Biochemist: Our starting design is a nanobody against a putative bacterial ATPase.

The target sequence is: MQSLEKTSDVYGRAFEHFIALELRAYLSYRRLRSPLSYWQSQQHQEVDFIVGDDIAIEVKSADKIHDKHLKGIRLLKQENICKKYMVISHDLIHRKEEGIDIIHWKYFLEKLWNDDLL

The starting nanobody is: DVQLVESGGGLVQAGGSLRLSCAASGFTFSDYSMYWGRQAPGKGREWVSGIAASGSSMAYASSVKGRFTISRDNAKNTLYLQMNNLKPEDTALYYCVKGDKGRLGTGGRLDDYYYWGQGTQVTVSS

Computed backbone of the complex, before any changes:
């Protein structure tokens, strides 16, 4: 019980950091000046990454994405800041819910590095 | 005339804190999103943080996540940036930036269209 919770928290932060490193590497290699930022509401909802004006990306370490996982990115989508909104995770079932793409992290990286996202 | 007057910069050791203020006048402050930008020597302008007109949402560059907090006081027409755990790479001229009416702007693009203040220098020594 205890080790699983700590492992999950550590894994989740490492997973986000890994995605952040990949995003920074991509932007640097393509010589893109788009900033990498994160978003927070006054009520402490968060979205992990916003790349320039284009794409908002929420990272979840979960094996299945449920409605509760979409709360922050749904709130951000109401702000209409970006062109694309996505959640990446270990969930193998790719789908689109209310204009939010839900995809596996490996597929996300493939699309990123094939220049299919930015 | 739009005026943005930044203050609170200075010299600080790494790990230290500073709070920047920006006094705004010449427009209805509460109608506009506001931003902090910075420019390190020999580098281009970098977006740091933004806040919606009402203060309802904020965005931060990933490089300052967890260390910087943007806030505003619409009654005092003042924008703030609380900077904690400062690092030498935070050394820059920091600018208050007036955005457009509407929701929080595009999370990271600052350009010539927006109005910029004169800036306040922040220098972080090791």
């Amino acid at each position: 019980m205890q080790s699983l919770e700590k492992t999950s928290d550590v894994y989740g932060r490492a997973f986000e950091h890994f995605i952040a490193l990949e995003l920074r590497a991509y932007l640097s290699y393509r010589r893109l000046r788009s900033p990498l930022s994160y978003w927070q509401s006054q009520q402490h909802q968060e979205v992990d990454f916003i790349v320039g004006d284009d794409i908002a990306i929420e990272v979840k370490s979960a094996d299945k994405i449920h409605d509760k996982h979409l709360k922050g990115i749904r709130l951000l989508k109401q702000e209409n800041i970006c062109k694309k909104y996505m959640v990446i995770s270990h969930d193998l079932i790719h789908r689109k819910e209310e204009g939010i793409d839900i995809i596996h992290w490996k597929y996300f990286l493939e699309k990123l590095w094939n220049d299919d996202l930015l | 005339d739009v005026q943005l007057v930044e203050s609170g910069g200075g010299l600080v050791q790494a790990g230290g804190s500073l709070r920047l203020s920006c006094a705004a006048s010449g427009f209805t402050f509460s109608d506009y999103s506001m931003y902090w930008g910075r420019q390190a020597p020999g580098k281009g302008r970098e977006w740091v943080s933004g806040i919606a007109a009402s203060g309802s949402s904020m965005a931060y560059a990933s490089s300052v996540k967890g260390r910087f907090t943007i806030s505003r006081d619409n009654a005092k027409n003042t924008l703030y940036l609380q900077m904690n755990n400062l690092k030498p790479e935070d050394t820059a001229l920091y600018y208050c930036v007036k955005g457009d009416k509407g929701r929080l702007g595009t999370g990271g693009r600052l350009d010539d269209y927006y109005y910029w203040g004169q800036g306040t220098q922040v220098t972080v020594s090791s």

How does it sit on the target?

Structural biologist: Every structure and every effect on binding here comes from computation, not from measurement. Numbering runs sequentially along each chain, with no antibody scheme.

CDR2 and the adjoining framework lie along a target strand. Binder Ser56, Met58, Tyr60 and Ser62 pair backbone to backbone with target Gln42, Gln40, Tyr38 and Leu36, respectively. Binder Trp47, Ser57 and Lys65 rest against target Ser37, Trp39 and Tyr38. In CDR3, Leu104 meets target Ile81, and Thr106 hydrogen-bonds to target Asp53. This design is our initial reference, the running best against which a trial is compared.

Biochemist: What does G105S do in CDR3?

Structural biologist: It is predicted to stabilize the complex and joins the reference. Glycine has no lasting target contact, whereas serine hydrogen-bonds to Asp53 in a target loop. A small hydroxyl donor suits that carboxylate, which probably explains the gain.

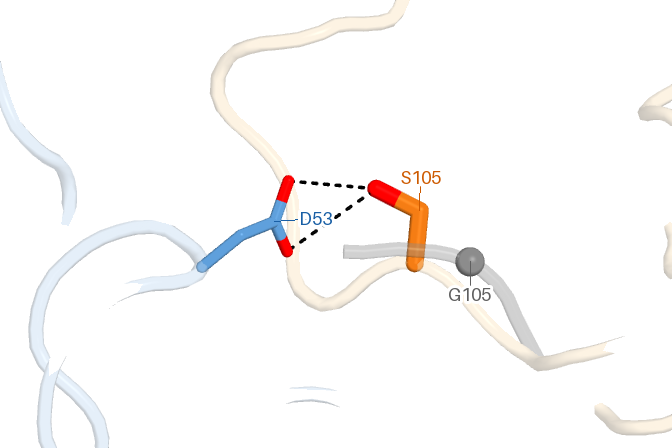
G105S beside target Asp53, with the old side chain gray, the new one orange and target residues blue. Only one of the repeated predictions is pictured each time, with dashes for its possible hydrogen bonds; the text goes by what most predictions agree on, which may be fewer bonds.

Biochemist: And T106P, next door?

Structural biologist: Predicted stability is essentially unchanged, so the reference keeps threonine. Thr106 lies against target Ile50 and Ile81 and hydrogen-bonds to target Gly52 and Asp53. Proline keeps the hydrophobic contacts and trades those bonds for one from its backbone to target Ser37, while binder Gly107 gains a backbone bond to target Gly52. The exchanges seem to cancel.

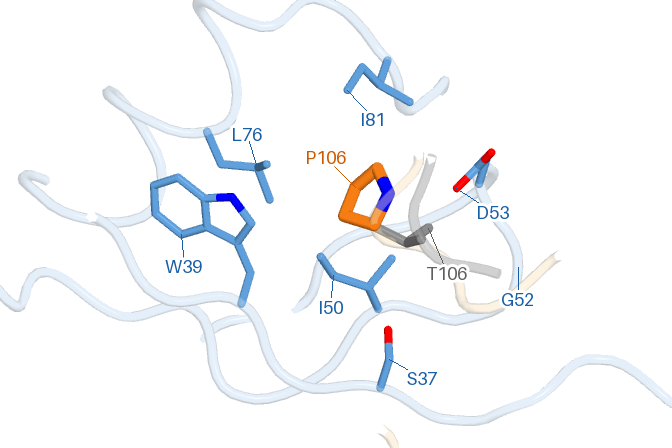
T106P among target Ser37, Ile50, Gly52, Asp53 and Ile81.

Biochemist: How does S57V/R109M fare, spanning CDR2 and CDR3?

Structural biologist: The pair is predicted to destabilize the complex greatly. In the reference, Ser57 touches target Trp39 and Arg109 forms a salt bridge with target Asp53. Methionine cannot supply that charge, but the variant has no reliable modelled placement, so the cause stays uncertain.

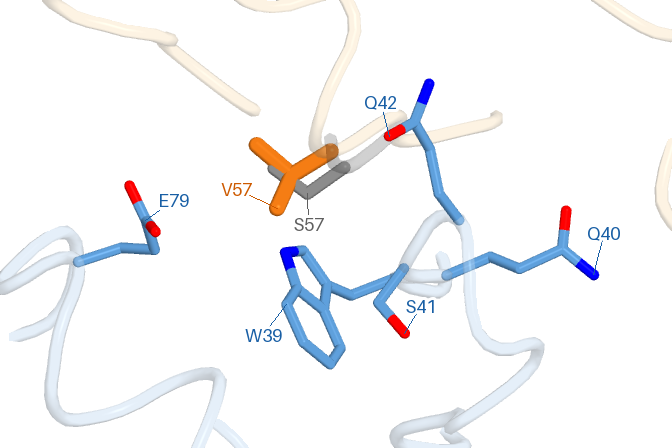
S57V with target Trp39, Ser41 and Glu79.

Biochemist: What about S105R/T106K?

Structural biologist: Strong destabilization is predicted, and the binder's position is again unresolved. Positive charges might seem suited to target Asp53, but both original residues already hydrogen-bond to it. Long side chains may not fit where those short ones sit.

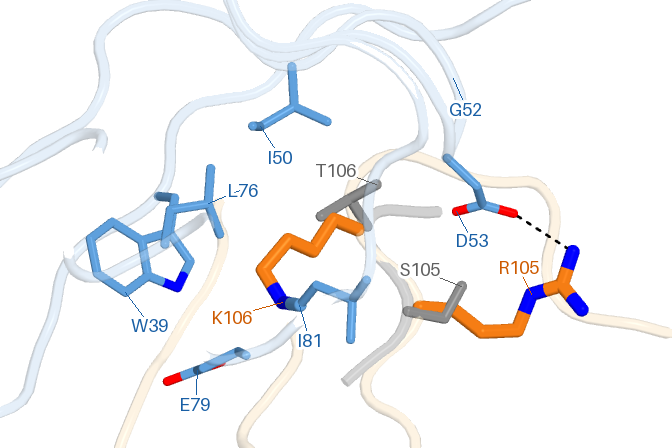
S105R/T106K with target Ile50, Gly52, Asp53 and Ile81.

Biochemist: What happens with L104V/G107M in the same loop?

Structural biologist: This trial is predicted to destabilize the complex. The shorter valine nearly loses leucine's contact with target Ile81. Met107 settles against target Gly52 and Asp53 and bonds to the latter through its backbone, where glycine only grazes the target. Added contacts evidently do not ensure a gain, though neither substitution is isolated.

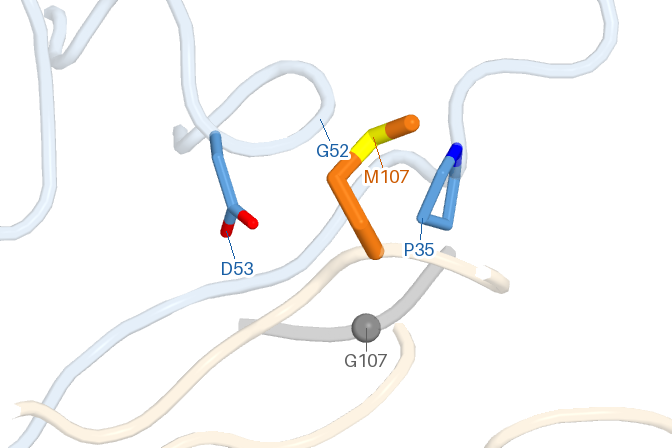
G107M near target Pro35, Gly52 and Asp53.

Biochemist: And S56N/S57L in CDR2?

Structural biologist: They are predicted to destabilize it severely. Binder Ser56 normally pairs with the backbone of target Gln42, with Ser57 against target Trp39. Larger residues might disturb this close approach, but no trustworthy arrangement emerges to show it.

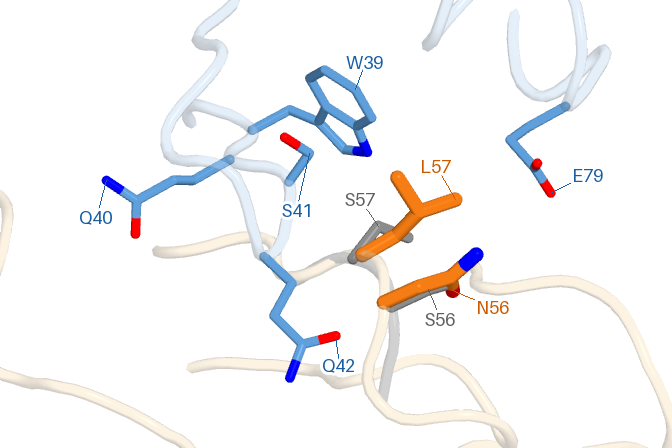
S56N/S57L with target Trp39, Gln40, Ser41 and Gln42.

Biochemist: What is the effect of S105G/R109D?

Structural biologist: A large destabilization is predicted. The binder loses both the Ser105 hydrogen bond and the Arg109 salt bridge to target Asp53, and Asp109 only brushes target Arg33. Restoring glycine undoes the earlier gain, and reversing a charge near an acidic residue plausibly adds to the cost.

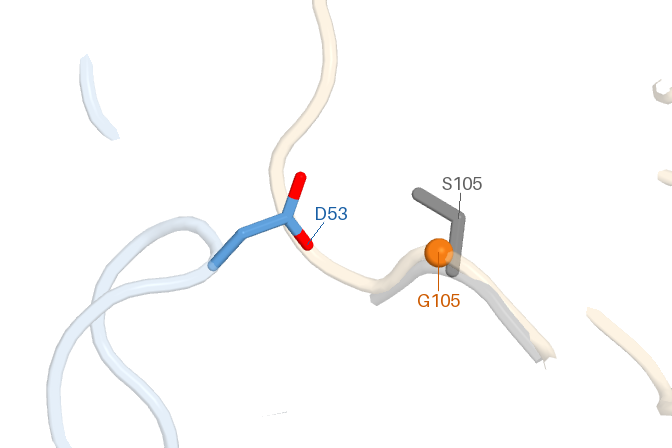
S105G beside target Asp53.

Biochemist: How about S57R alone?

Structural biologist: It is predicted to destabilize the complex. Arginine keeps serine's contact with target Trp39, reaches target Ser41 and Leu75, and forms a salt bridge with Glu79 on a target helix. Binder Met58 also gains contact with target Gln40. These contacts do not explain the loss, although confining and desolvating a long, charged side chain can be costly.

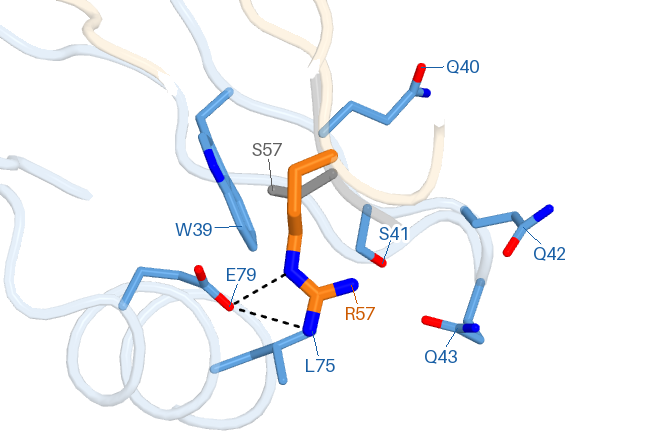
S57R among target Trp39, Ser41, Leu75 and Glu79.

Biochemist: What does S57Y/L104I give?

Structural biologist: The prediction is a less stable complex. Tyrosine retains contact with target Trp39, adds target Ser41 and Ile81, and hydrogen-bonds to target Glu79. Meanwhile, Ile104 scarcely reaches target Ile81, which leucine meets well. Either bulk at 57 or the altered branching at 104 could be responsible.

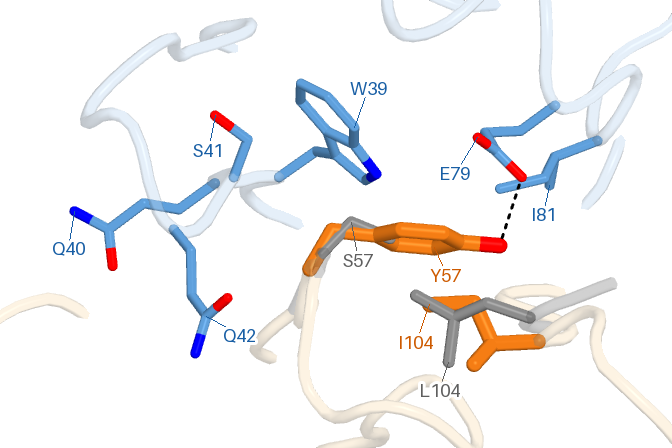
S57Y/L104I with target Trp39, Ser41, Glu79 and Ile81.

Biochemist: And S57T/S105I?

Structural biologist: Together they are predicted to destabilize the complex markedly. Threonine stays against target Trp39 and also meets target Ser41, but Ile105 loses the hydrogen bond to target Asp53 and finds no steady partner. That loss is a plausible cause, though threonine may contribute.

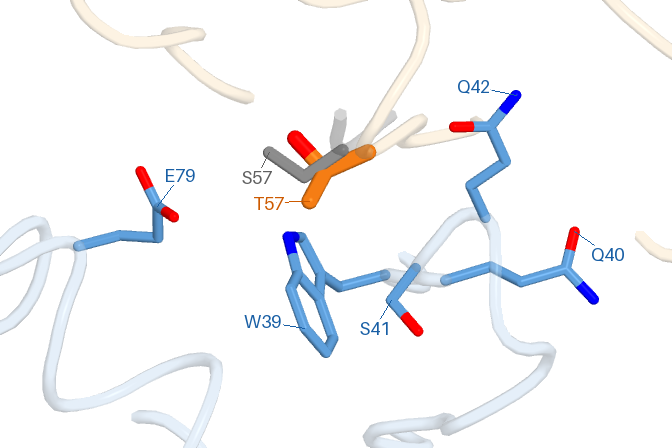
S57T beside target Trp39 and Ser41.

Biochemist: How does T106N compare with the reference?

Structural biologist: Asparagine is predicted to destabilize the complex. It keeps contact with target Ile50 and the backbone bond to target Asp53, but loses target Ile81 and threonine's other hydrogen bonds. Since proline retains both isoleucines and is tolerated, this site seems to prefer some compact nonpolar surface.

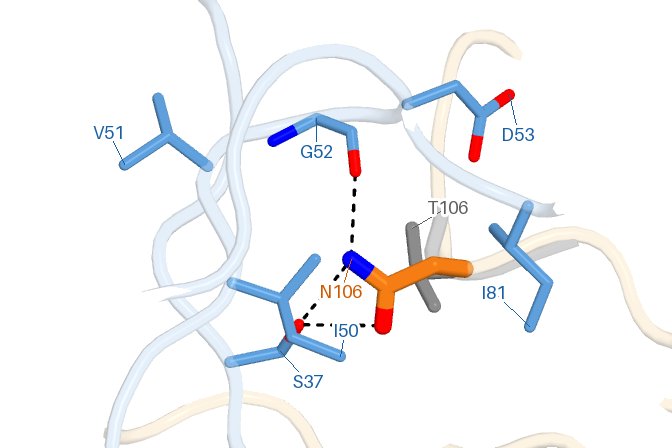
T106N among target Ile50, Gly52, Asp53 and Ile81.

Biochemist: What follows from T106D/G108P?

Structural biologist: The complex is predicted to be greatly destabilized. Asp106 holds none of threonine's contacts, and binder Ser105 loses its bond to target Asp53. Pro108 merely skims target Pro35, where glycine has no steady contact. Repulsion from target Asp53, a loop reshaped by proline, or both could account for this.

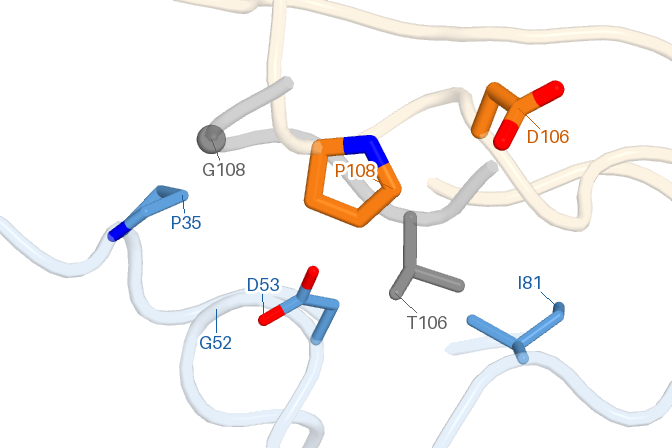
T106D/G108P, with the old binder overlaid on the new pose, near target Pro35, Gly52, Asp53 and Ile81.

Biochemist: What about L104W/T106P?

Structural biologist: This pair is predicted to stabilize the complex, and both substitutions enter the reference. In place of leucine's contact with target Ile81, tryptophan hydrogen-bonds to target Glu79, a good acceptor for an indole NH. Binder Ser57 gains a bond to that glutamate too. Pro106 again nestles against target Ile50 and Ile81, with its backbone bonded to target Ser37. Because T106P alone is neutral, tryptophan probably supplies the gain, at least alongside proline.

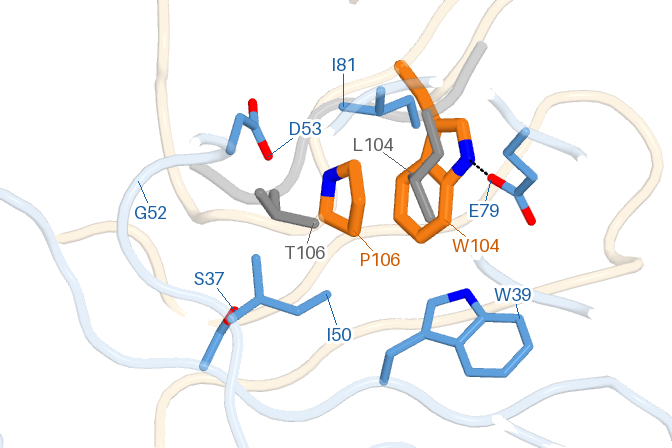
L104W/T106P with target Ser37, Ile50, Glu79 and Ile81.

Biochemist: From there, what does S56D/G107Q do?

Structural biologist: It is predicted to destabilize the complex substantially. Asp56 preserves the backbone pairing with target Gln42. Gln107 exchanges glycine's backbone bond to target Asp53 for bonds to target Ser37 and Gly52. Elsewhere, binder Pro106 loses its bond to target Ser37, and binder Ser57 and Trp104 both lose theirs to target Glu79. Glutamine may displace the loop, but its effect cannot be separated from the aspartate's.

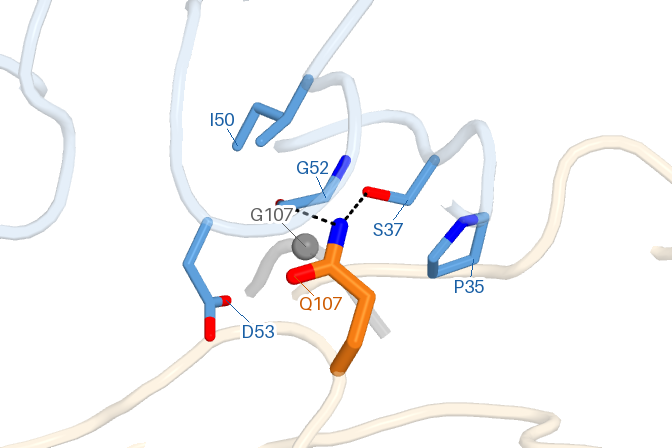
G107Q among target Pro35, Ser37, Gly52 and Asp53.

Biochemist: And A52K/G55S in CDR2?

Structural biologist: Stabilization is predicted, and the reference takes both. Binder Ala52 has no persistent contact, whereas lysine is long enough to form a salt bridge with target Glu79. Ser55, like glycine, only grazes target Gln42, and binder Arg109 gains contact with target Gly52. The salt bridge is an appealing explanation, but neither substitution appears alone.

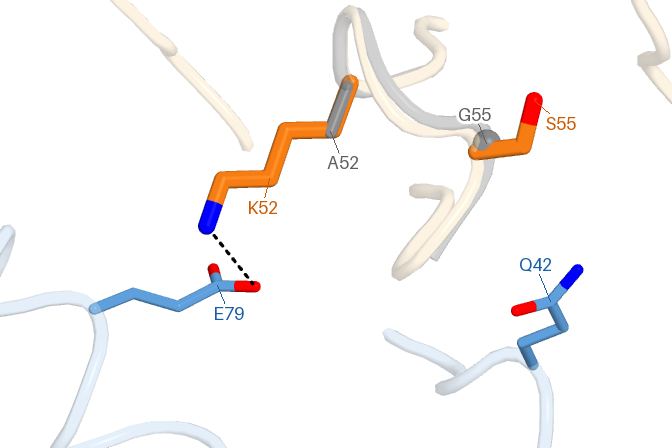
A52K/G55S with target Gln42 and Glu79.

Biochemist: How does S105T/P106L turn out?

Structural biologist: It is predicted to destabilize the complex. Thr105 still hydrogen-bonds to target Asp53, and Leu106 keeps proline's contacts while adding target Leu76 and a backbone bond to target Asp53. Binder Arg109 loses contact with target Gly52, but otherwise the contacts offer little explanation.

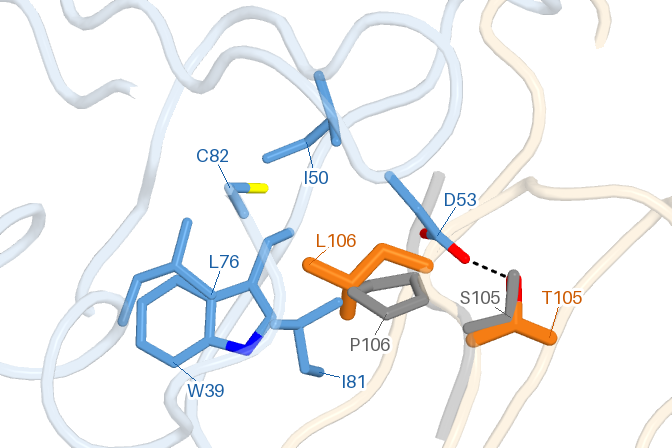
S105T/P106L among target Ile50, Asp53, Leu76 and Ile81.

Biochemist: What about S55P/G107F?

Structural biologist: These substitutions are predicted to destabilize it too. Pro55, like serine, hardly meets target Gln42. Phe107 spreads across target Ile50, Gly52, Asp53 and Ile81, but binder positions 105 and 107 lose their hydrogen bonds to target Asp53, and Arg109 leaves target Gly52. The ring may crowd out polar contacts, while proline could also strain CDR2.

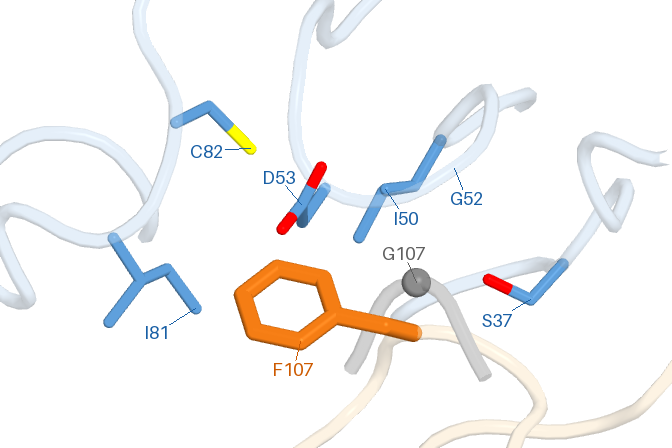
G107F against target Ile50, Gly52, Asp53 and Ile81.

Biochemist: Which design is best overall?

Structural biologist: The one carrying A52K/G55S/L104W/G105S/P106 in place of Thr106, that is, A52K/G55S/L104W/G105S/T106P. These substitutions are predicted to stabilize the complex greatly relative to the start, and the interface is modelled with confidence.

Its sequence is: DVQLVESGGGLVQAGGSLRLSCAASGFTFSDYSMYWGRQAPGKGREWVSGIKASSSSMAYASSVKGRFTISRDNAKNTLYLQMNNLKPEDTALYYCVKGDKGRWSPGGRLDDYYYWGQGTQVTVSS

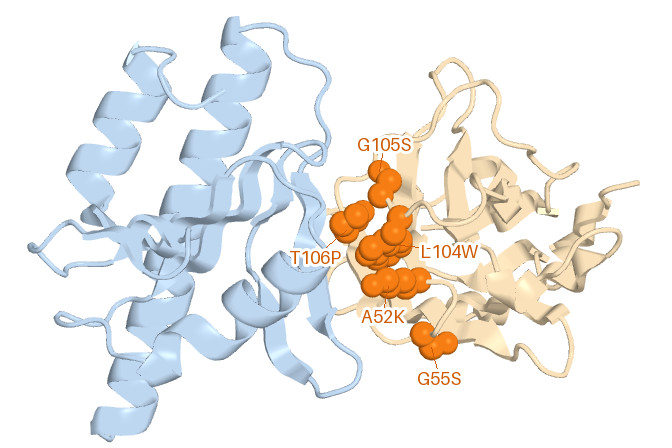
The whole final complex, with the target pale blue, the binder pale orange and side chains that differ from the start as orange spheres.

Biochemist: So what does this target want from a binder?

Structural biologist: The predictions favor a binder that pairs its backbone with the target strand through positions 56, 58, 60 and 62. Aromatic Trp47 and Tyr60 support that pairing, as does Lys65, which forms a salt bridge with target Glu16 in the final design.

They also favor donors and positive charge around two acidic sites. Target Glu79 takes binder Lys52, Trp104 and a small Ser57. Target Asp53 takes the hydroxyl of binder Ser105 and the backbone of Gly107, with Arg109 retained nearby. At binder position 106, a compact proline or threonine suits target Ile50 and Ile81.

They disfavor asparagine at 106, and every variant that enlarges 57 or 107, replaces Ser105 or Arg109, or puts a charge at 106, although most of that evidence comes from paired substitutions. Extra contact area alone is a poor guide here: the favored designs keep these close-fitting positions small and preserve the polar bonds to both acidic sites.